Scientist: The target is an Impact N-terminal domain-containing protein from Ignavibacteria, possibly just one domain of it.

Target sequence: MKIQPYKTLKSYIKSDLKEKKSIFLAKAYPVGNKDEVANILINLKKIHYDASHLCYAYRLLSGKSKFSDAGEPSGTAGIRILNAINHFGLENCLLVVIRYFGGTKLGIGSLGKAYYSVAFQVLSESNIITKKPFLQAEMKLPLASFNKLKSVLASNQIKVVETVYNSEISFKLQIPFELLGKIKSKMMEILKGEVVIAVKDEIIYK

Starting nanobody: QVQLVESGGGLVQAEGSLRLSCLVSGDVSPSDLNGWYRQAPGKQREFVARILDNGDTNYADSVRGRFTISKDNSKKTLYLQMGSLQPEDTAVYYCRLMTKLSYWGQGTQVTVSS

Modelled complex:
Amino acid sequence: MKIQPYKTLKSYIKSDLKEKKSIFLAKAYPVGNKDEVANILINLKKIHYDASHLCYAYRLLSGKSKFSDAGEPSGTAGIRILNAINHFGLENCLLVVIRYFGGTKLGIGSLGKAYYSVAFQVLSESNIITKKPFLQAEMKLPLASFNKLKSVLASNQIKVVETVYNSEISFKLQIPFELLGKIKSKMMEILKGEVVIAVKDEIIYK
Amino acid sequence: QVQLVESGGGLVQAEGSLRLSCLVSGDVSPSDLNGWYRQAPGKQREFVARILDNGDTNYADSVRGRFTISKDNSKKTLYLQMGSLQPEDTAVYYCRLMTKLSYWGQGTQVTVSS
């Protein structure tokens, strides 16, 4: 999987649309994994127990995506919701559309348009943010080199997450993924090789 | 029961300013009063701005930097401060209150002359 920035929702948002007598309520959530998706869906099914349909789609950064028509005719709900997510280029997004039937049947074309329209509407009203990848790193260096390192970190706007003082100094850092090579090279040069740098495999997005 | 009353519209010259207000009456929480929309002649109603209960705001790209949404929960009033107005901003402006369903006001006309 290529490591790169991704777009997602800043926070939960809802919107609605009325088509003929039916009400389509859209609720969009930032989510990180399938467990969060499952928990939200369980809660929504309790809240909207009296809805005619609770349809959804999601896309996760892991590459997993899913949609559900939840008893609507095949291809009328879930895929339309997913298409709206894809239009905005969002990852880690769950979008649920709850339908309350109003007594007037919609044709399949109109039904699909309604699901897409309300999904598009809620996302167009949402606050979309970009999350960037960071690597965690540990650096160990002699105590005598502390002020030199601190100055370099400050001038490069790198945030230190944790500092431990012993006969050596250990730093825990979060380094932008794209800058790792540059920062490692600069530290080795400035500290004349008197630094030990360990980079963790885990990527943090923020 | 629930009533939404927009005010503050009118005729203004380009580059001018207006402040729209939306007063909510009835048995509703002011936290549900959340957005402004507009509809120009021959166009569909479009999103302008929203504000969430936690203070987060979002704006349509066409108005970002020129318009500011705010609300006063004690007065049950939603505001839209519109600056640097252009003829393209001419529309009927609607506020929205959303509980389970959306409630809309009757709208207030904003006309920007060149």

Where is the site?

Colleague: It centres on the target's strand from I13 to D16, with I23 and Y100 on other strands, E125 on a helix, and loop residues such as K10 and N127. Every structure and outcome here is computed, and none is measured. Numbering is sequential, not by an antibody scheme. Substituted residues are always the binder's, and the partners they touch are the target's.

Scientist: The starting design is our baseline. What does N58S+M98V+T99S do?

Colleague: N58 in CDR2 hydrogen-bonds to the backbone of E125 and S126. In CDR3, M98 rests on K14, S15 and D16, and T99's backbone bonds to K14. The variant ranks far worse. It has no reliable pose, so the cause is unclear.

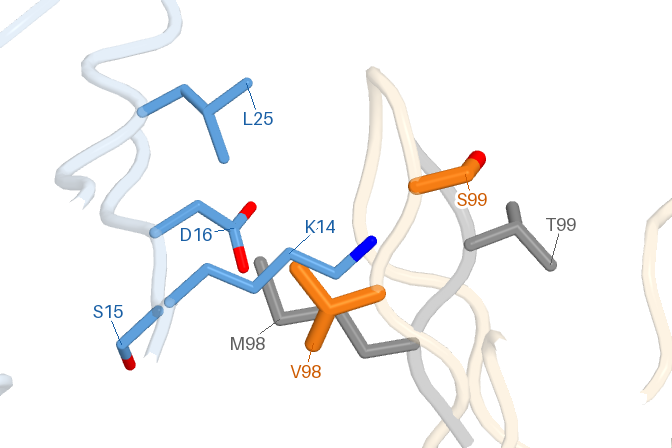
M98V+T99S near target K14, S15 and D16, with old side chains gray, new ones orange and target residues blue. Dashes in these pictures mark polar contacts in a single prediction; the discussion ignores those that don't recur across predictions.

Scientist: And R50L+D56E+N58S+L101P?

Colleague: Besides N58, this replaces R50, which touches I13 and E125's backbone; D56, which forms a salt bridge with K10; and L101, which lies against I23. It is a much poorer predicted binder, with no dependable placement. Proline may distort CDR3, but any of the four could matter.

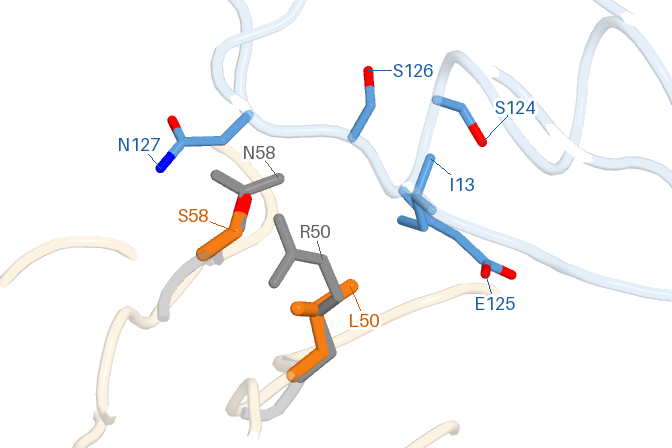
N58S+R50L, overlaid on the earlier pose, near target I13 and E125.

Scientist: Next is N54D+L101E+S102V.

Colleague: N54 has no steady partner, L101 covers I23, and S102 hydrogen-bonds to D16 through both backbone and side chain. By the score it is far inferior, and its pose is uncertain. Charge beside greasy I23, or the lost hydroxyl, could be responsible.

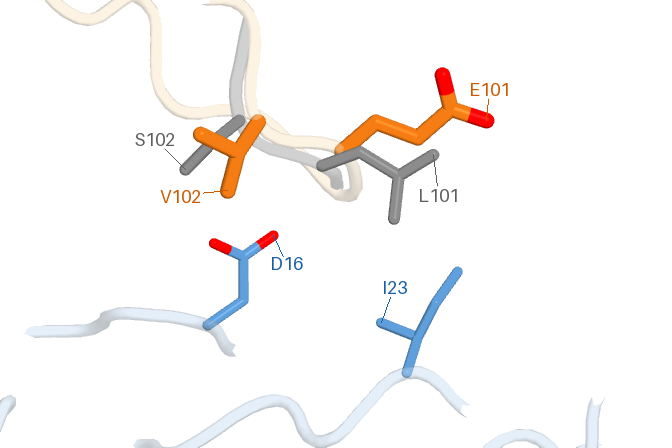
S102V+L101E, overlaid on the earlier pose, near target D16 and I23.

Scientist: What about L52R+D56H+T99I?

Colleague: L52 grazes S11 and Y12, D56 pairs with K10, and T99 bonds to K14. This ranks far worse, without a trustworthy pose. Losing the acid opposite K10 is one possible cause.

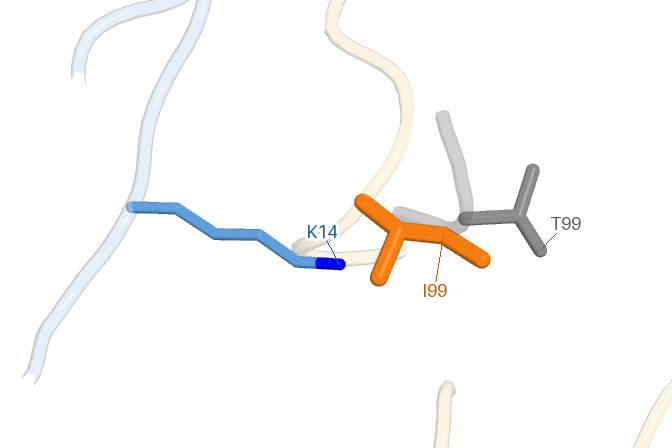
T99I, overlaid on the earlier pose, near target K14.

Scientist: And L101N alone?

Colleague: The leucine sits against I23. The result is a far poorer predicted binder that finds no clear pose. I infer that I23 needs a hydrophobic partner, which a polar amide cannot supply.

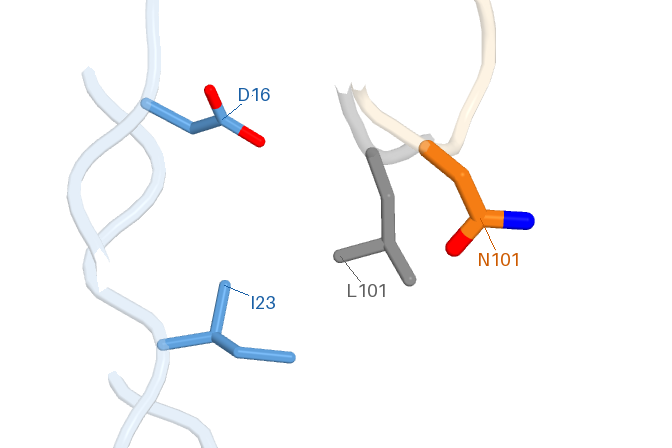
L101N, overlaid on the earlier pose, near target D16 and I23.

Scientist: How does L52I+D56G+N58D+S102R fare?

Colleague: The old residues brush S11 and Y12, pair with K10, bond to the backbone of E125 and S126, and hold D16, respectively. The variant is greatly inferior by the score, with no settled position. Aspartate at 58 might repel E125, though nothing isolates that.

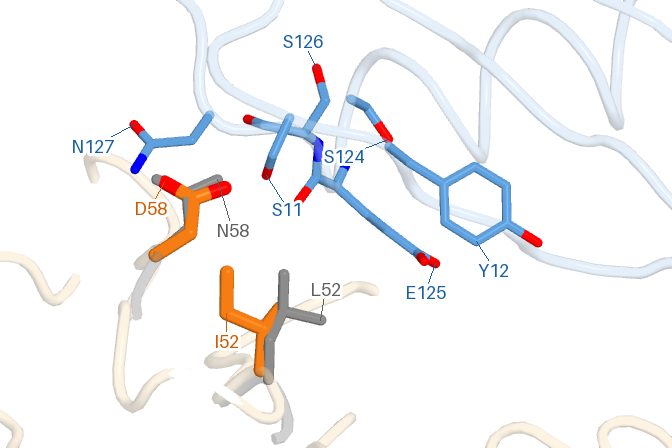
N58D+L52I, overlaid on the earlier pose, near target S11, Y12, E125 and S126.

Scientist: Then R50L+L101D+S102I?

Colleague: R50 reaches I13 and E125, L101 meets I23, and S102 holds D16. It ranks far worse and cannot be placed reliably. Two polar contacts turn greasy and a greasy one turns charged, so several mismatches are plausible.

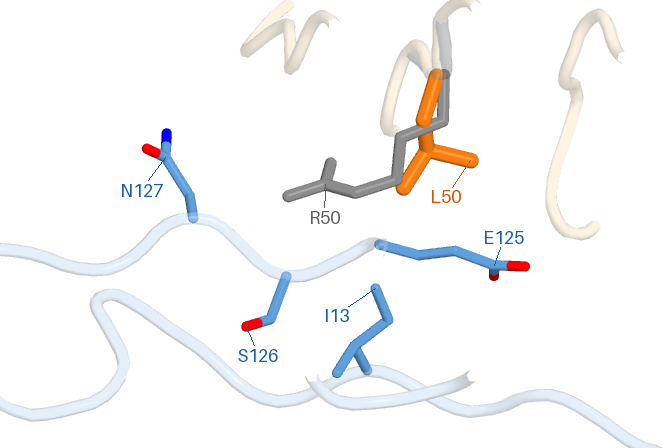
R50L, overlaid on the earlier pose, near target I13 and E125.

Scientist: What happens with T99R+K100Q+S102T?

Colleague: T99 bonds to K14, K100 only skims L25, and S102 bonds to D16. This is a much poorer predicted binder, its pose unresolved. Threonine keeps a hydroxyl, but its extra methyl or the other substitutions may interfere.

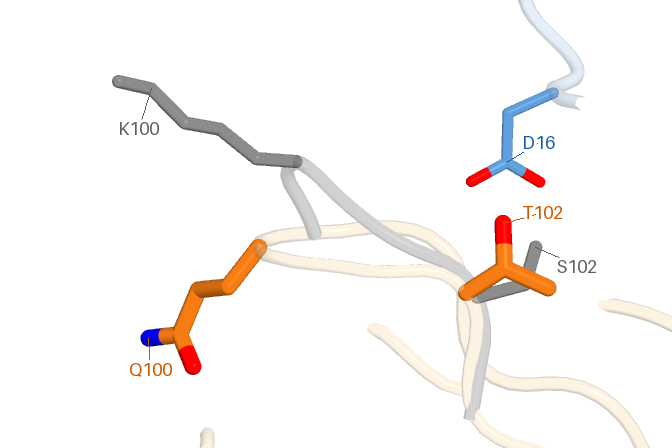
K100Q+S102T, overlaid on the earlier pose, near target D16.

Scientist: And S102Q by itself?

Colleague: It replaces the serine holding D16, and ranks far worse, with no credible pose. Glutamine can donate hydrogen bonds, but is probably too long for this one.

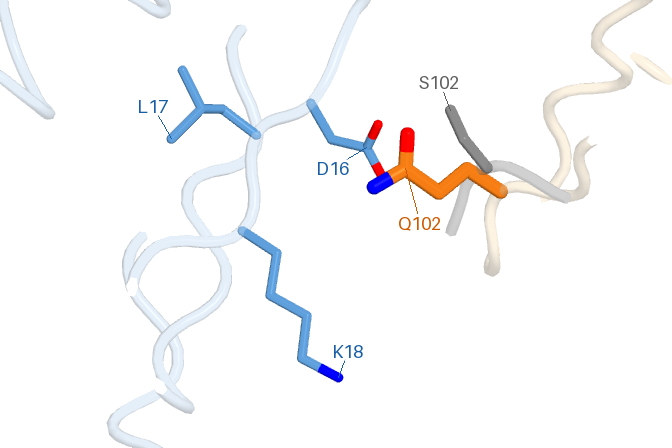
S102Q, overlaid on the earlier pose, near target D16, L17 and K18.

Scientist: Next comes R96K+T99Y+L101F.

Colleague: R96 in CDR3 bonds to S15 and forms a salt bridge with E125, while T99 meets K14 and L101 meets I23. The score puts it far below the baseline, and the pose is unreliable. Lysine may not bridge two partners as arginine does, or tyrosine may crowd the strand.

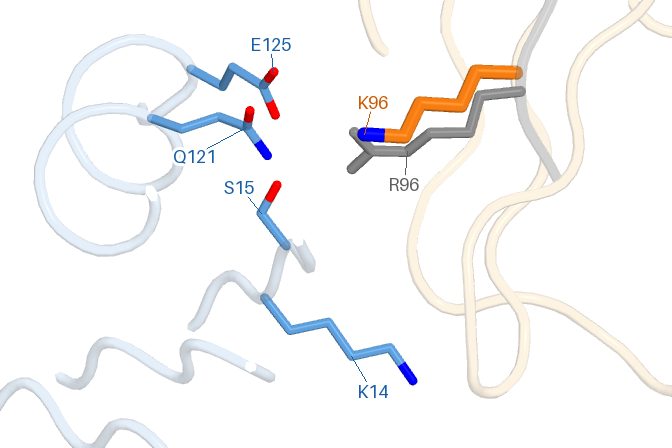
R96K near target S15 and E125.

Scientist: What of V28I+N58S+M98V+L101F?

Colleague: V28 in CDR1 has no lasting contact. N58 bonds to E125 and S126, M98 lies along K14 to D16, and L101 touches I23. The variant ranks far worse. With no convincing pose, contacts cannot explain why.

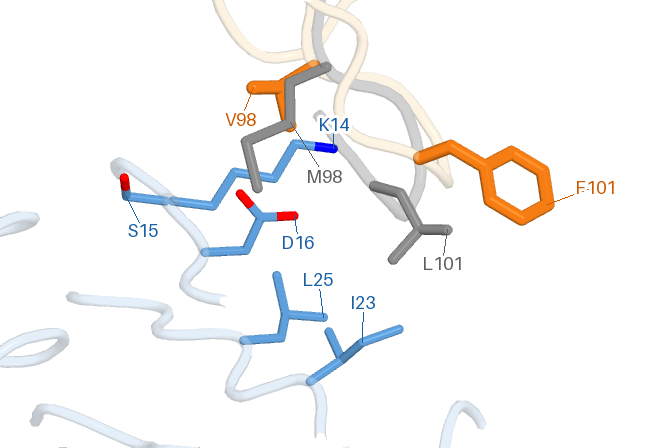
M98V+L101F, overlaid on the earlier pose, near target K14, S15, D16 and I23.

Scientist: And S102A?

Colleague: This trims the serine that bonds to D16. It is a far poorer predicted binder, with no firm pose. Alanine adds no bulk, so the hydroxyl itself seems to matter.

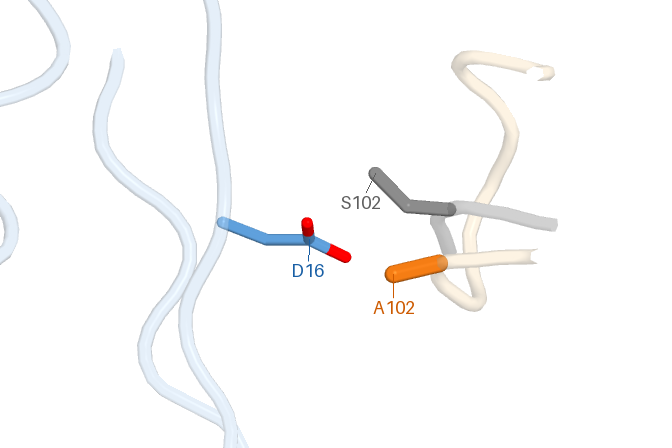
S102A, overlaid on the earlier pose, near target D16.

Scientist: What does N58S do alone?

Colleague: The asparagine bonds to the backbone of E125 and S126. The variant ranks far better and becomes the baseline. Serine keeps both bonds and nestles against N127, while binder L52 gains contact with I13. The shorter side chain probably lets CDR2 sit closer. The earlier losses that include N58S therefore likely stem from the accompanying substitutions.

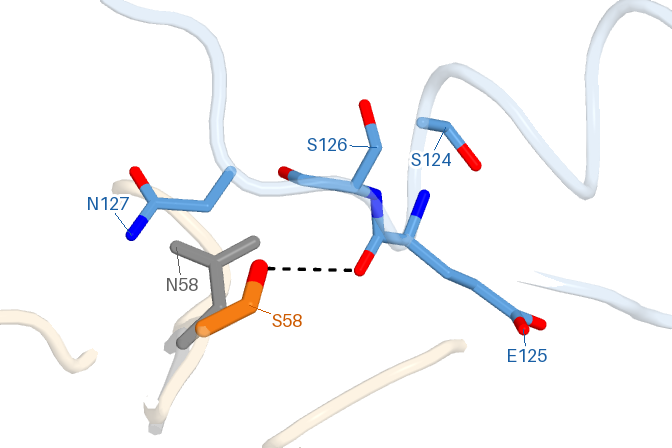
N58S near target E125, S126 and N127.

Scientist: On that baseline, what about S102K?

Colleague: The serine still bonds to D16. Lysine is far inferior by the score and leaves the pose in doubt. Opposite charge is evidently not enough, and this spot seems to need a short hydroxyl side chain.

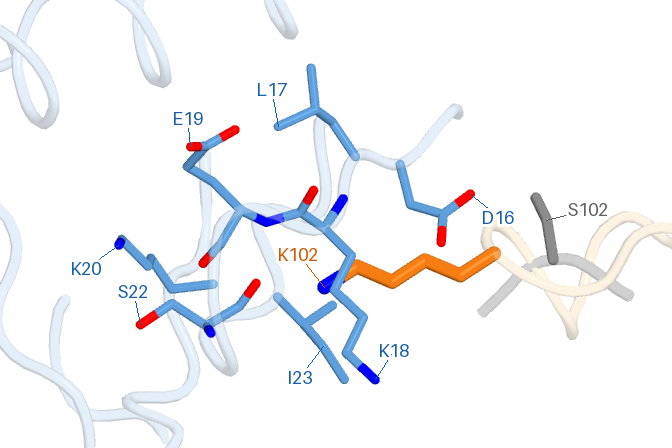
S102K, overlaid on the earlier pose, near target D16, K18 and K20.

Scientist: And S31D+L33Q+T99A+K100R?

Colleague: S31 and L33 in CDR1 have no steady partners, T99's backbone bonds to K14, and binder K100 now leans on target Y100. This is a better predicted binder, and all four carry forward. D31 forms a salt bridge with K14 and bonds to Y12, and Q33 bonds to the backbone of both. A99 keeps its backbone bond, while R100 pairs with D50 and bonds to Y100. Binder S58 loses its bond to S126, and L52 slips off I13. The added polar contacts probably outweigh such losses, though no single substitution can take the credit.

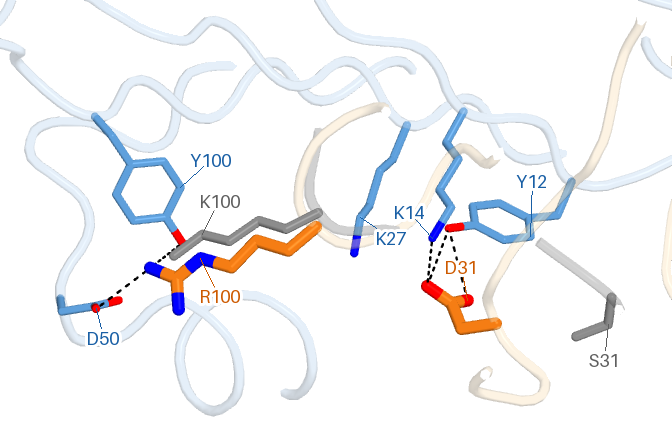
K100R+S31D near target Y12, K14, D50 and Y100.

Scientist: How about V28I+M98F+L101F?

Colleague: V28 has no steady contact, M98 lies on K14 and bonds to it through the backbone, and L101 touches I23. The variant is superior by the score and becomes the baseline. I28 still has no partner. F98 keeps the bond and covers K14 and S15, F101 spans I23 and Y100, and binder L52 regains I13. The rings may cover more surface, but their effects are not separated. Two earlier losing rounds also include L101F, so context appears to matter.

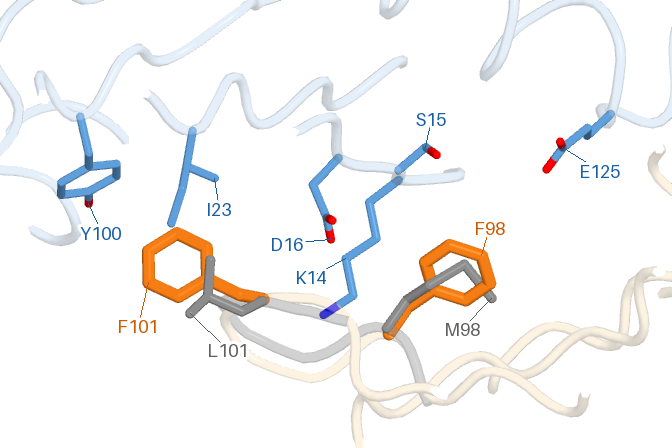
M98F+L101F near target K14, S15, I23 and Y100.

Scientist: What does F98V do?

Colleague: The phenylalanine covers K14 and S15, with a backbone bond to K14. Valine ranks about the same, so the baseline stays. V98 only rests on K14, but binder R96 picks up S15 and E125, which may compensate. A ring here seems dispensable in this background.

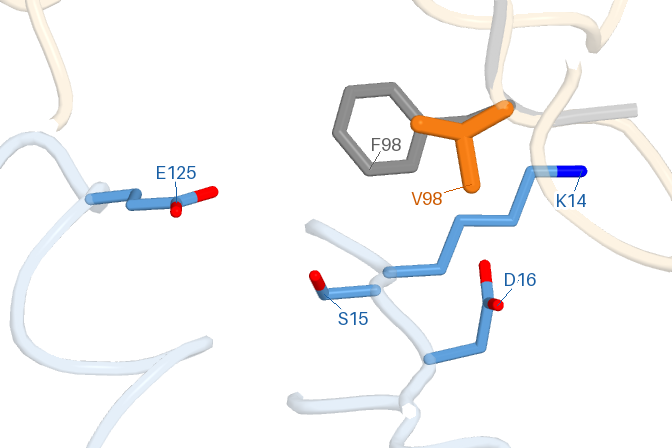
F98V near target K14, S15 and E125.

Scientist: And L52N?

Colleague: The leucine lies against I13. The variant is level by the score and is not kept. N52 bonds to S11, binder N54 loses its own bond there, and binder D56 gains N127. It looks like an even trade.

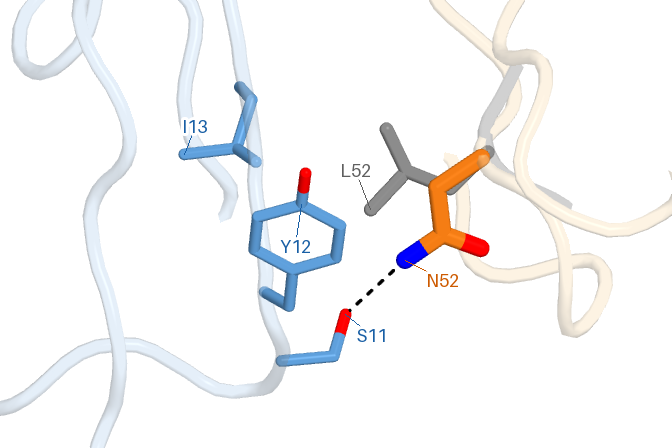
L52N near target S11, Y12 and I13.

Scientist: Which design is best overall?

Colleague: The one with V28I+S31D+L33Q+N58S+M98F+T99A+K100R+L101F. It is a far better predicted binder than the start, with a confidently modelled interface.

Final sequence: QVQLVESGGGLVQAEGSLRLSCLVSGDISPDDQNGWYRQAPGKQREFVARILDNGDTSYADSVRGRFTISKDNSKKTLYLQMGSLQPEDTAVYYCRLFARFSYWGQGTQVTVSS

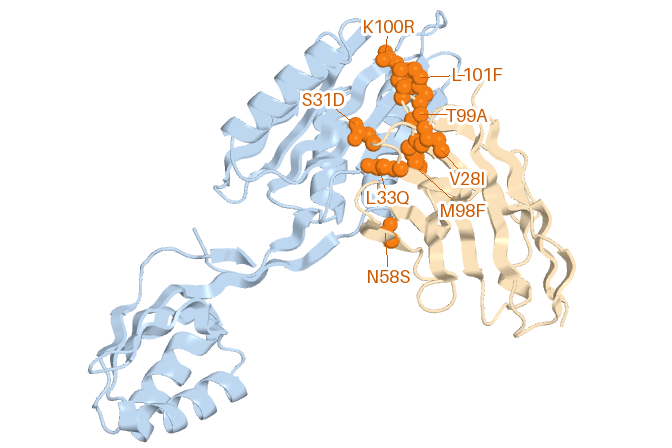
The final complex, target pale blue and binder pale orange, with side chains that differ from the start as orange spheres.

Scientist: So what does this target want from a binder?

Colleague: The predictions favor hydrogen bonds along the target's Y12 to D16 stretch, from binder Q33, R96, S102 and the backbone at 98 and 99. Target E125 is held by binder Y37, F47 and R50, with a small serine at 58 bonding to its backbone. Charges are matched, with binder D56 facing target K10 and binder R100 facing target D50. Target I23 suits a hydrophobic side chain at 101, while binder positions 52 and 98 allow some choice. The predictions argue against a polar residue at 101 and, most consistently, against replacing the serine at 102.